Engineer: Which surface of the target does this binder cover?

Analyst: A mostly helical face of LYR motif-containing protein 5 from Wallemia ichthyophaga, where basic side chains lie among hydrophobic ones. All structures and binding effects here are computed by a model, not measured.

Engineer: The target sequence is: MTNQNQRHAAIRLYKELHRIGRDYPNPRYEFHHKLRGMFENPQQISDKLKFLEYIKKETLSLISLAKYREMKRRYGSS

The starting nanobody is: QVQLQESGGGLVQAGGSLRLSCAVSGSIISIYMVDWYRQAPGKQRELVASLDDDGDTDYADSVKGRFTITRDNAKNTVYLQMNSLKPEDTAVYYCHALIENLAAGGGVGTYWGQGTQVTVSS

In silico complex, binder last:
């Protein structure tokens, strides 16, 4: 990927993470504060791309687990 | 130099309305996302609303249906329309943005405004 392509991918990831972070299961984690911190140093954006993709996968997994637990509580037997 | 300046705060009775403005100035290539945060005394800063450059919006549950974020690209200004205001909405409201600037060696960074006070009395 070129530096411009990596920057555009990182910006897209920021927007996606910002949106899904609202549903982060632990509000004391301060998800948006941590996300903003990742973009304070623009020289490191390309180095952070893999890490940002990892954070996205982990965050979606945690959100999915929380939704699964809610579905089991509401409609299933524990 | 990229600068964010909030305005439109003030004192309003419960049930009233205010519109906050965030004017973005300086050498700007793109504004990718704008957020409104608020901070009441003794509390942590809370994300209230966001709007990205694709037009996608998001709101805290406590303000959904009452607050609307919009953007005027021609003026580089973002608005927060606040209706049906409650005393618990009392806070300093901060504008925040992810911006790509034009400066030599320019890049993408985050910027904060100085804040504007909103006070809702009963």
């Amino acid at each position: 990927m070129t530096n411009q392509n990596q920057r555009h991918a990182a910006i897209r990831l920021y927007k996606e993470l910002h949106r899904i972070g609202r549903d982060y299961p632990n509000p004391r984690y301060e998800f948006h504060h941590k996300l903003r911190g990742m973009f304070e140093n623009p020289q490191q954006i390309s180095d952070k791309l893999k890490f940002l993709e990892y954070i996205k996968k982990e965050t979606l997994s945690l959100i999915s687990l929380a939704k699964y637990r809610e579905m089991k509580r509401r409609y299933g037997s524990s | 130099q990229v600068q964010l300046q909030e305005s439109g705060g003030g004192l309003v009775q419960a049930g009233g309305s205010l519109r906050l403005s965030c004017a973005v100035s300086g050498s700007i290539i793109s504004i990718y996302m704008v957020d409104w945060y608020r901070q009441a005394p003794g509390k942590q800063r809370e994300l209230v609303a966001s709007l990205d450059d694709d037009g996608d919006t998001d709101y805290a549950d406590s303000v959904k249906g009452r607050f609307t974020i919009t953007r005027d690209n021609a003026k580089n200004t973002v608005y927060l329309q606040m209706n049906s205001l409650k005393p618990e909405d009392t806070a300093v409201y901060y504008c925040h943005a992810l911006i790509e600037n034009l400066a030599a060696g320019g890049g993408v960074g985050t910027y904060w405004g100085q804040g504007t006070q909103v006070t809702v009395s009963s």

Numbering runs sequentially along each chain, not by an antibody scheme. The best design so far serves as the template. What does Ile28Ser + Ser30Arg + Met33Glu in CDR1 do?

Analyst: Predicted affinity falls sharply, and the model cannot place the binder reliably. Binder Ile28 and Ser30 have no steady contacts, whereas Met33 rests against target Tyr14, Lys15 and His18. Burying a charge there may be costly, though that mutation is not isolated.

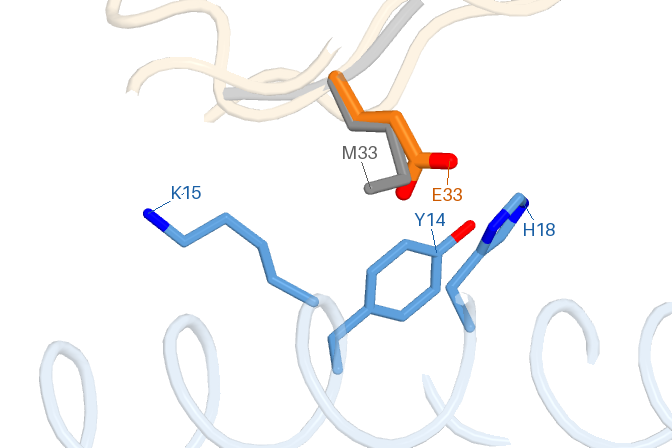
Met33Glu, laid onto the template's pose, with the old side chain gray, the new one orange and target Tyr14, Lys15 and His18 blue. Only one of the repeated predictions is pictured each time, with dashes for its possible hydrogen bonds; the text follows the consensus of the predictions, so the two can differ.

Engineer: What about Asp35Lys, also in CDR1?

Analyst: This design is far less likely to bind, by the model. The aspartate hydrogen-bonds to target His18, and with lysine no convincing complex emerges. A long, positive side chain probably cannot replace that short acceptor.

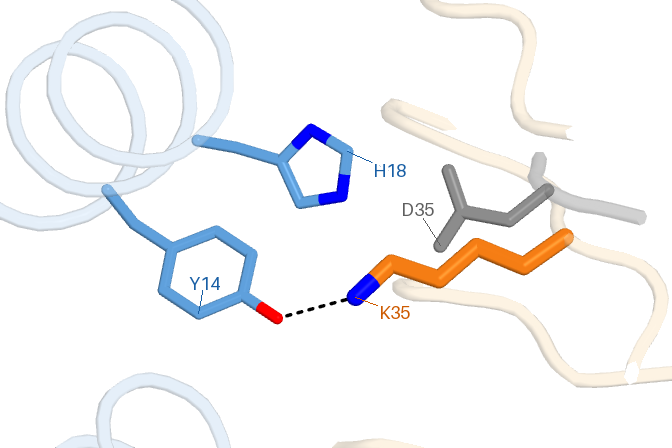
Asp35Lys beside target Tyr14 and His18.

Engineer: And Tyr59Glu in CDR2?

Analyst: Predicted binding is about the same, so the template stays. The tyrosine hydrogen-bonds to target Arg22 through its backbone, while the glutamate only grazes it. The side chain seems to matter little.

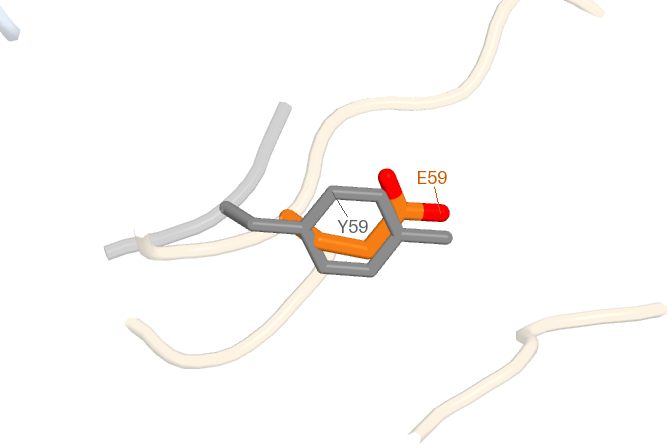
Tyr59Glu, with no target residue close enough to draw.

Engineer: How does Gly107Asp in CDR3 fare?

Analyst: It is predicted to bind more tightly and becomes the template. The glycine has no steady contact, and the aspartate just brushes target Arg7, perhaps adding charge attraction. Binder Thr110 also gains packing against target Phe39 and Glu40 and a hydrogen bond to Glu40, suggesting that the loop settles differently. Meanwhile, binder Met33 loses target Tyr14, and binder Gln44 loses its hydrogen bond to target Glu30.

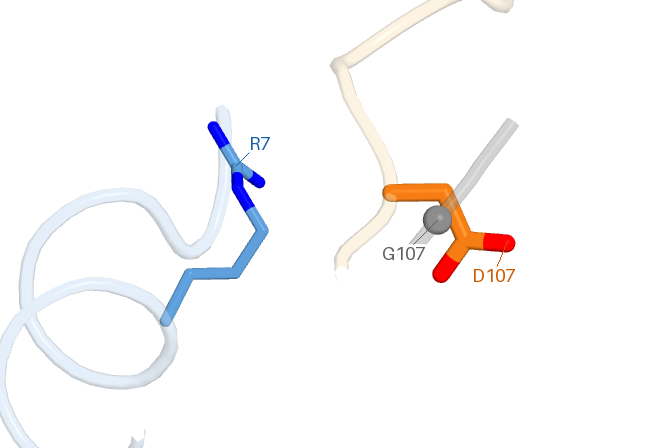
Gly107Asp near target Arg7.

Engineer: What happens with Tyr32Leu + Asp56Gly + Ala103Gly, one in each CDR?

Analyst: The design comes out far behind in the prediction. Leu32 touches target Ile11 as the tyrosine does, and position 103 has no steady contact either way. Gly56, however, gives up the template's salt bridge to target Arg22, and binder Asp52 and Asp54 lose contacts with target Lys15. These losses may contribute, although the bond from binder Gln44 to target Glu30 returns.

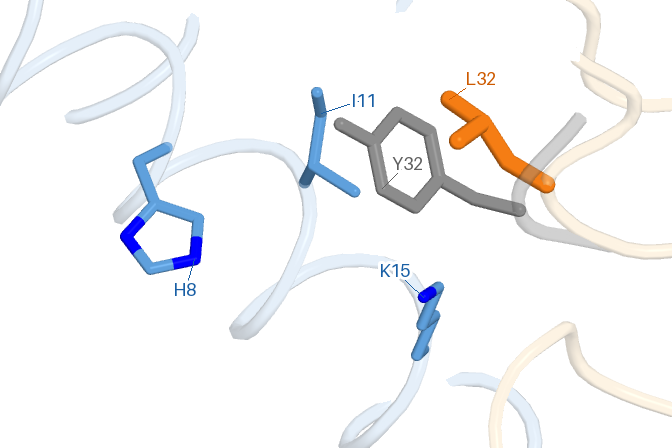
Tyr32Leu with target His8, Ile11 and Lys15.

Engineer: And Asp35Glu + Asp53Gly + Gly106Glu?

Analyst: Together they are predicted to weaken binding greatly, leaving no dependable pose. In the template, Asp35 bonds to target His18, Asp53 pairs with target Lys15, and Gly106 skims target Arg7. Two polar contacts are at stake at once, so the blame cannot be assigned.

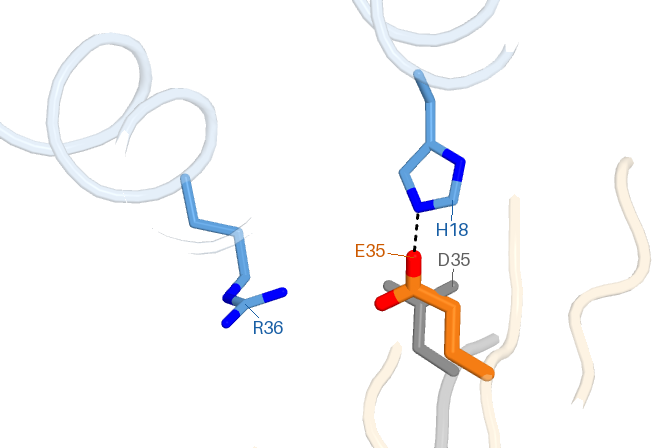
Asp35Glu with target His18 and Arg36.

Engineer: What of Tyr32Leu + Thr110Glu?

Analyst: Predicted affinity falls steeply, and the binder's placement becomes uncertain. Tyr32 normally lies against target Ile11, while Thr110 in CDR3 meets target Phe39 and Glu40. A glutamate there might repel Glu40, but Tyr32Leu could also be responsible.

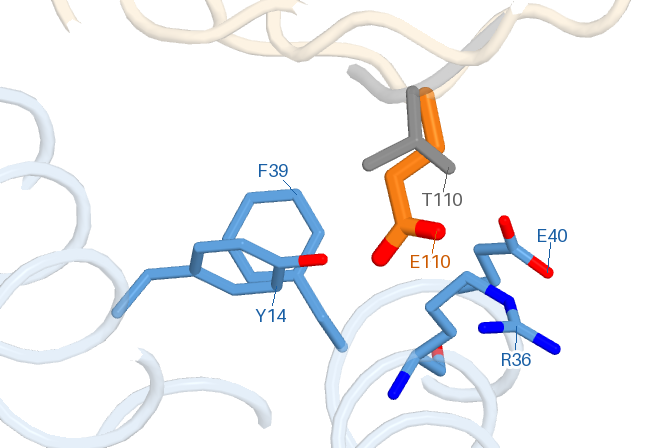
Thr110Glu, laid onto the template's pose, with target Tyr14, Arg36, Phe39 and Glu40.

Engineer: What does Asp35Tyr do?

Analyst: By the model, it makes the nanobody much less likely to bind. No reliable pose remains once the carboxylate that bonds to target His18 is gone. Like lysine, the aromatic ring probably has the wrong size and chemistry for this spot.

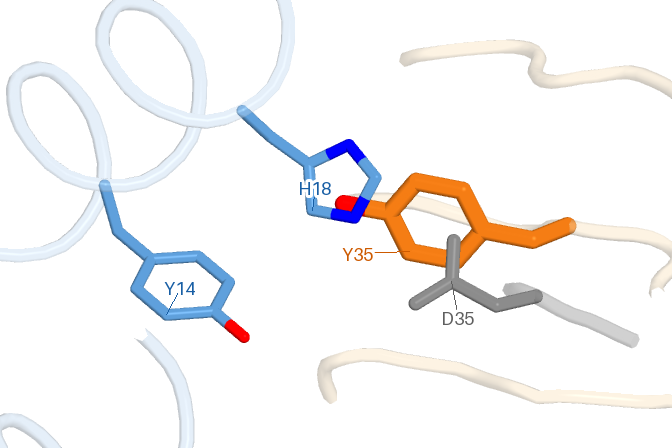
Asp35Tyr beside target Tyr14 and His18.

Engineer: How about Met33Trp + Ala103Gly?

Analyst: That design is predicted to bind more weakly. Tryptophan keeps methionine's contacts with target Lys15 and His18 and reaches Arg19 too, while binder position 103 still has no steady partner. The ring may be too bulky to fit comfortably, or the glycine may loosen CDR3.

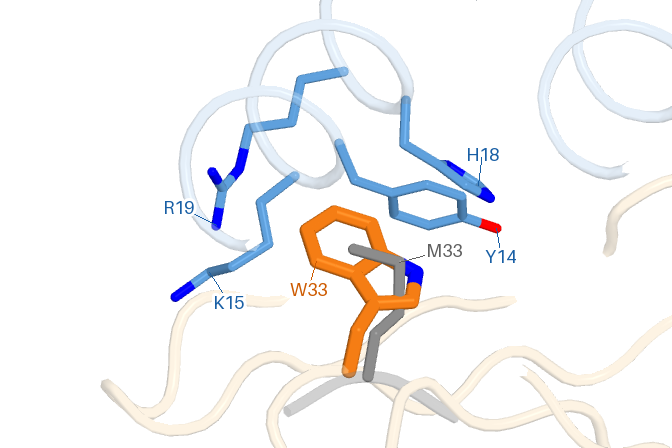
Met33Trp among target Tyr14, Lys15, His18 and Arg19.

Engineer: And Tyr32Phe alone?

Analyst: It comes out behind in the prediction. Both rings sit against target Ile11, so the contacts do not explain the loss. The only chemical difference is the hydroxyl, which apparently contributes something.

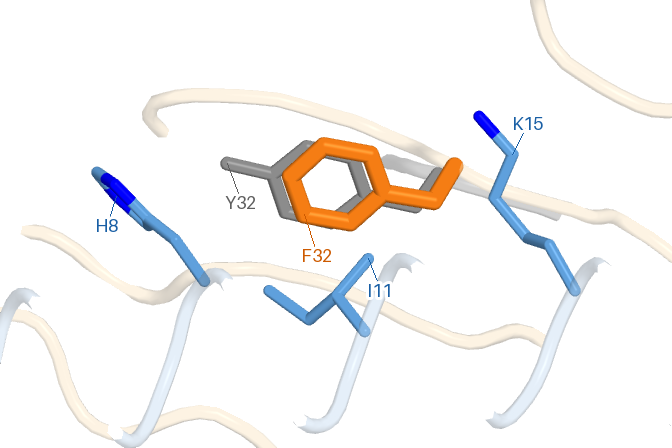
Tyr32Phe with target His8, Ile11 and Lys15.

Engineer: What comes of Ile29Leu + Thr57Ile + Gly106Asn, spread over the three CDRs?

Analyst: Predicted affinity rises, and all three mutations enter the template. The contacts offer no explanation. Before and after, position 29 has no steady partner, 57 only brushes target Arg22, and 106 only brushes target Arg7. No single mutation can take the credit.

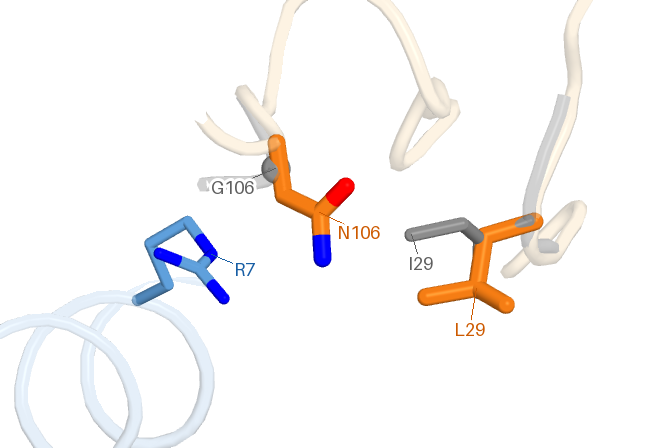
Gly106Asn and Ile29Leu, shown with target Arg7.

Engineer: What does Tyr32Phe do on this template?

Analyst: It is again predicted to weaken binding. The ring still meets target Ile11, but binder Tyr37 stops packing against target Arg36, and binder Glu100 loses a hydrogen bond to target His8. The hydroxyl may therefore influence how the wider interface sits.

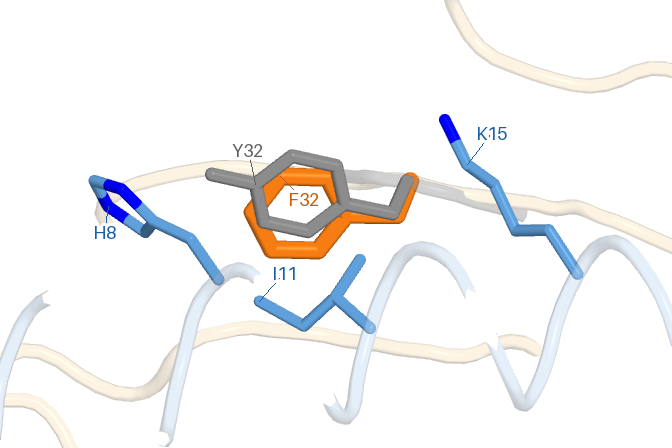
Tyr32Phe near target His8, Ile11 and Lys15.

Engineer: And Met33Leu + Asn106Gly?

Analyst: This design comes out ahead in the prediction and becomes the template, with glycine restored at 106. Where methionine touches target Lys15 and His18, leucine lies against Tyr14 and His18. Binder Asp35 gains packing with target His18, as does binder Glu100 with target Ile11. Position 106 stays at the fringe of target Arg7. A compact, branched side chain plausibly fits the two rings better, although Met33Leu is not tested alone.

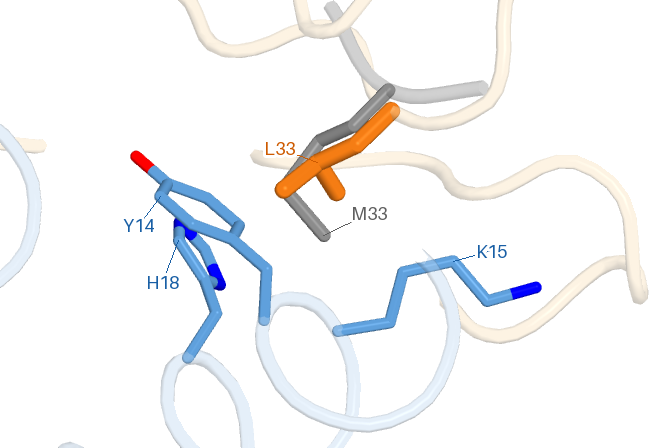
Met33Leu with target Tyr14, Lys15 and His18.

Engineer: How does Asp35Glu do by itself?

Analyst: The nanobody is predicted to bind more weakly. Glutamate keeps both the hydrogen bond and the packing with target His18, and binder Gly105 and Thr110 even gain backbone hydrogen bonds to target Arg7 and Glu40, respectively. The contacts do not account for the drop, but with the charge unchanged, the extra length is a likely cause.

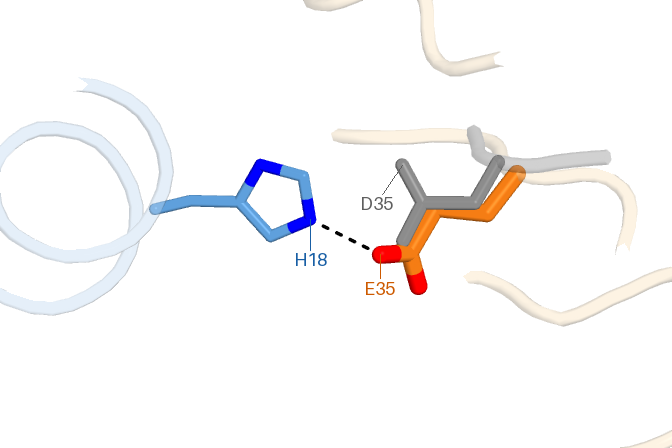
Asp35Glu beside target His18.

Engineer: What about Tyr32Phe + Leu33Ala + Asp56Asn?

Analyst: Predicted affinity falls a long way, with no trustworthy pose. Tyr32, next to target Ile11, loses its hydroxyl. Alanine removes most of the side chain that covers target Tyr14 and His18, and asparagine removes the charge that pairs with target Arg22. The costs may add up.

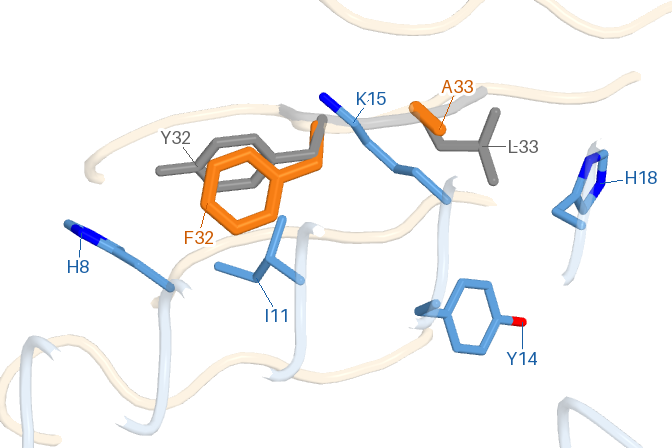
Leu33Ala and Tyr32Phe, laid onto the template's pose, with target His8, Ile11, Tyr14, Lys15 and His18.

Engineer: And Gly106Gln in CDR3?

Analyst: The prediction is essentially level, so the template keeps glycine. Glutamine turns a glancing contact with target Arg7 into backbone and side-chain hydrogen bonds, while binder Glu100 loses its packing against target Ile11. These changes may cancel, and exposed hydrogen bonds often add little because water competes for them.

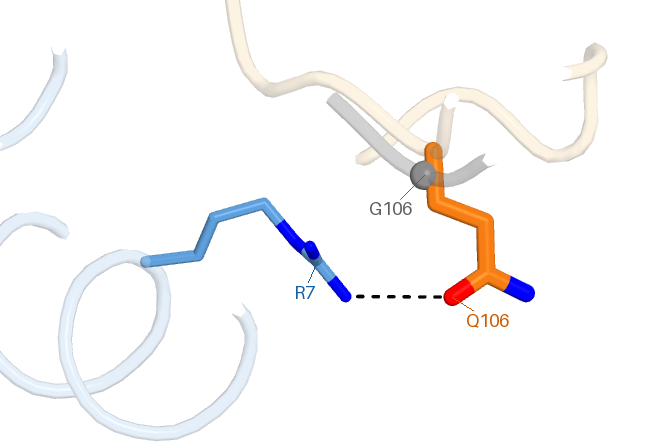
Gly106Gln near target Arg7.

Engineer: What follows from Asp53Arg + Asp54Ser + Gly105Asp?

Analyst: The model rates this design far less likely to bind and finds no convincing arrangement for it. In the template, both CDR2 aspartates form salt bridges with target Lys15, while Gly105 hardly reaches target Arg7. Removing both acids and placing a positive charge near the lysine probably turns attraction into repulsion, though Gly105Asp may contribute.

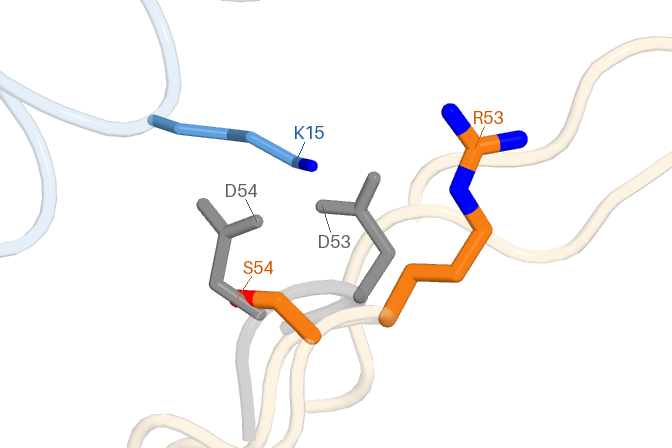
Asp53Arg and Asp54Ser with target Lys15.

Engineer: And Asp35Glu + Leu98Tyr?

Analyst: The pair is predicted to weaken binding severely, and the pose is unresolved. Asp35 normally holds target His18, while Leu98 in CDR3 nestles among target Ile11, Tyr14 and Phe39. Asp35Glu alone costs less on the same template, which suggests that the larger, more polar tyrosine adds harm by crowding that hydrophobic patch.

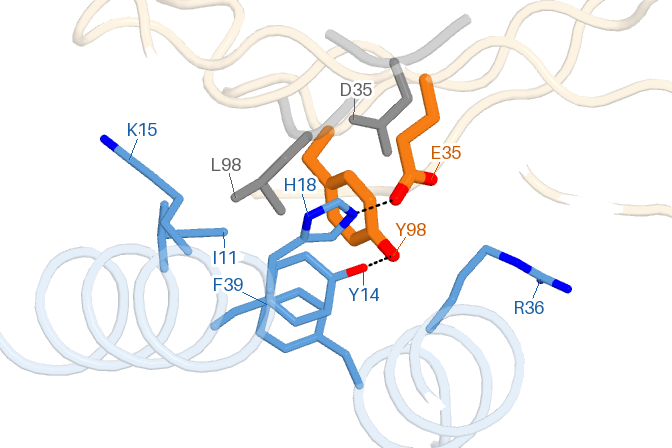
Leu98Tyr and Asp35Glu with target Ile11, Tyr14, Lys15, His18, Arg36 and Phe39.

Engineer: Which design is best overall?

Analyst: The one carrying Ile29Leu + Met33Leu + Thr57Ile + Gly107Asp. It is predicted to bind far more tightly than the start, with moderate confidence in the modelled interface.

Its sequence is: QVQLQESGGGLVQAGGSLRLSCAVSGSILSIYLVDWYRQAPGKQRELVASLDDDGDIDYADSVKGRFTITRDNAKNTVYLQMNSLKPEDTAVYYCHALIENLAAGGDVGTYWGQGTQVTVSS

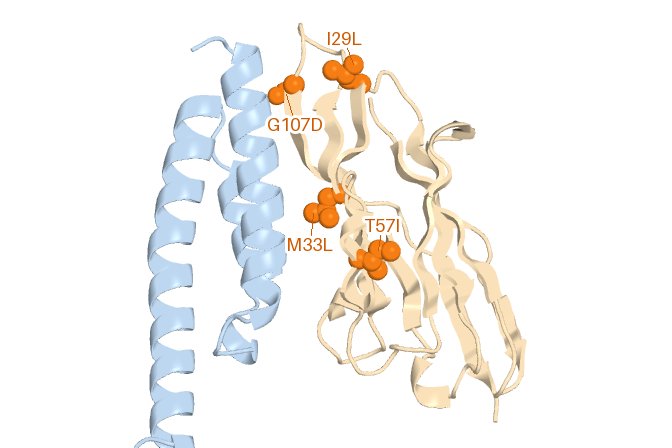
The whole final complex, with the target pale blue, the binder pale orange and the side chains that differ from the start as orange spheres.

Engineer: So what does this target want from a binder?

Analyst: The predictions favor closely fitted hydrophobic side chains bordered by acids. Binder Leu33 and Leu98, with Tyr32 and Val108, cover target Ile11, Tyr14, His18 and Phe39. The clearest preferences, from single mutations, are tyrosine over phenylalanine at binder position 32 and a short aspartate at 35, facing target His18.

Around that core, binder Asp53 and Asp54 pair with target Lys15, Asp56 and Asp58 with target Arg22, and Glu100 with target Arg7, near which Asp107 is also favored. Binder Thr110 offers a small, neutral hydrogen-bonding partner to target Glu40. Framework Tyr37 and Trp112 lie against target Arg36, though no mutation tests them.

The predictions argue against lengthening Asp35, reversing its charge or making it aromatic. Less directly, since the evidence comes from combined mutations, they also disfavor stripping acids from CDR2, putting an acid at 110 or tyrosine at 98, and giving position 33 a charged, tiny or very bulky side chain.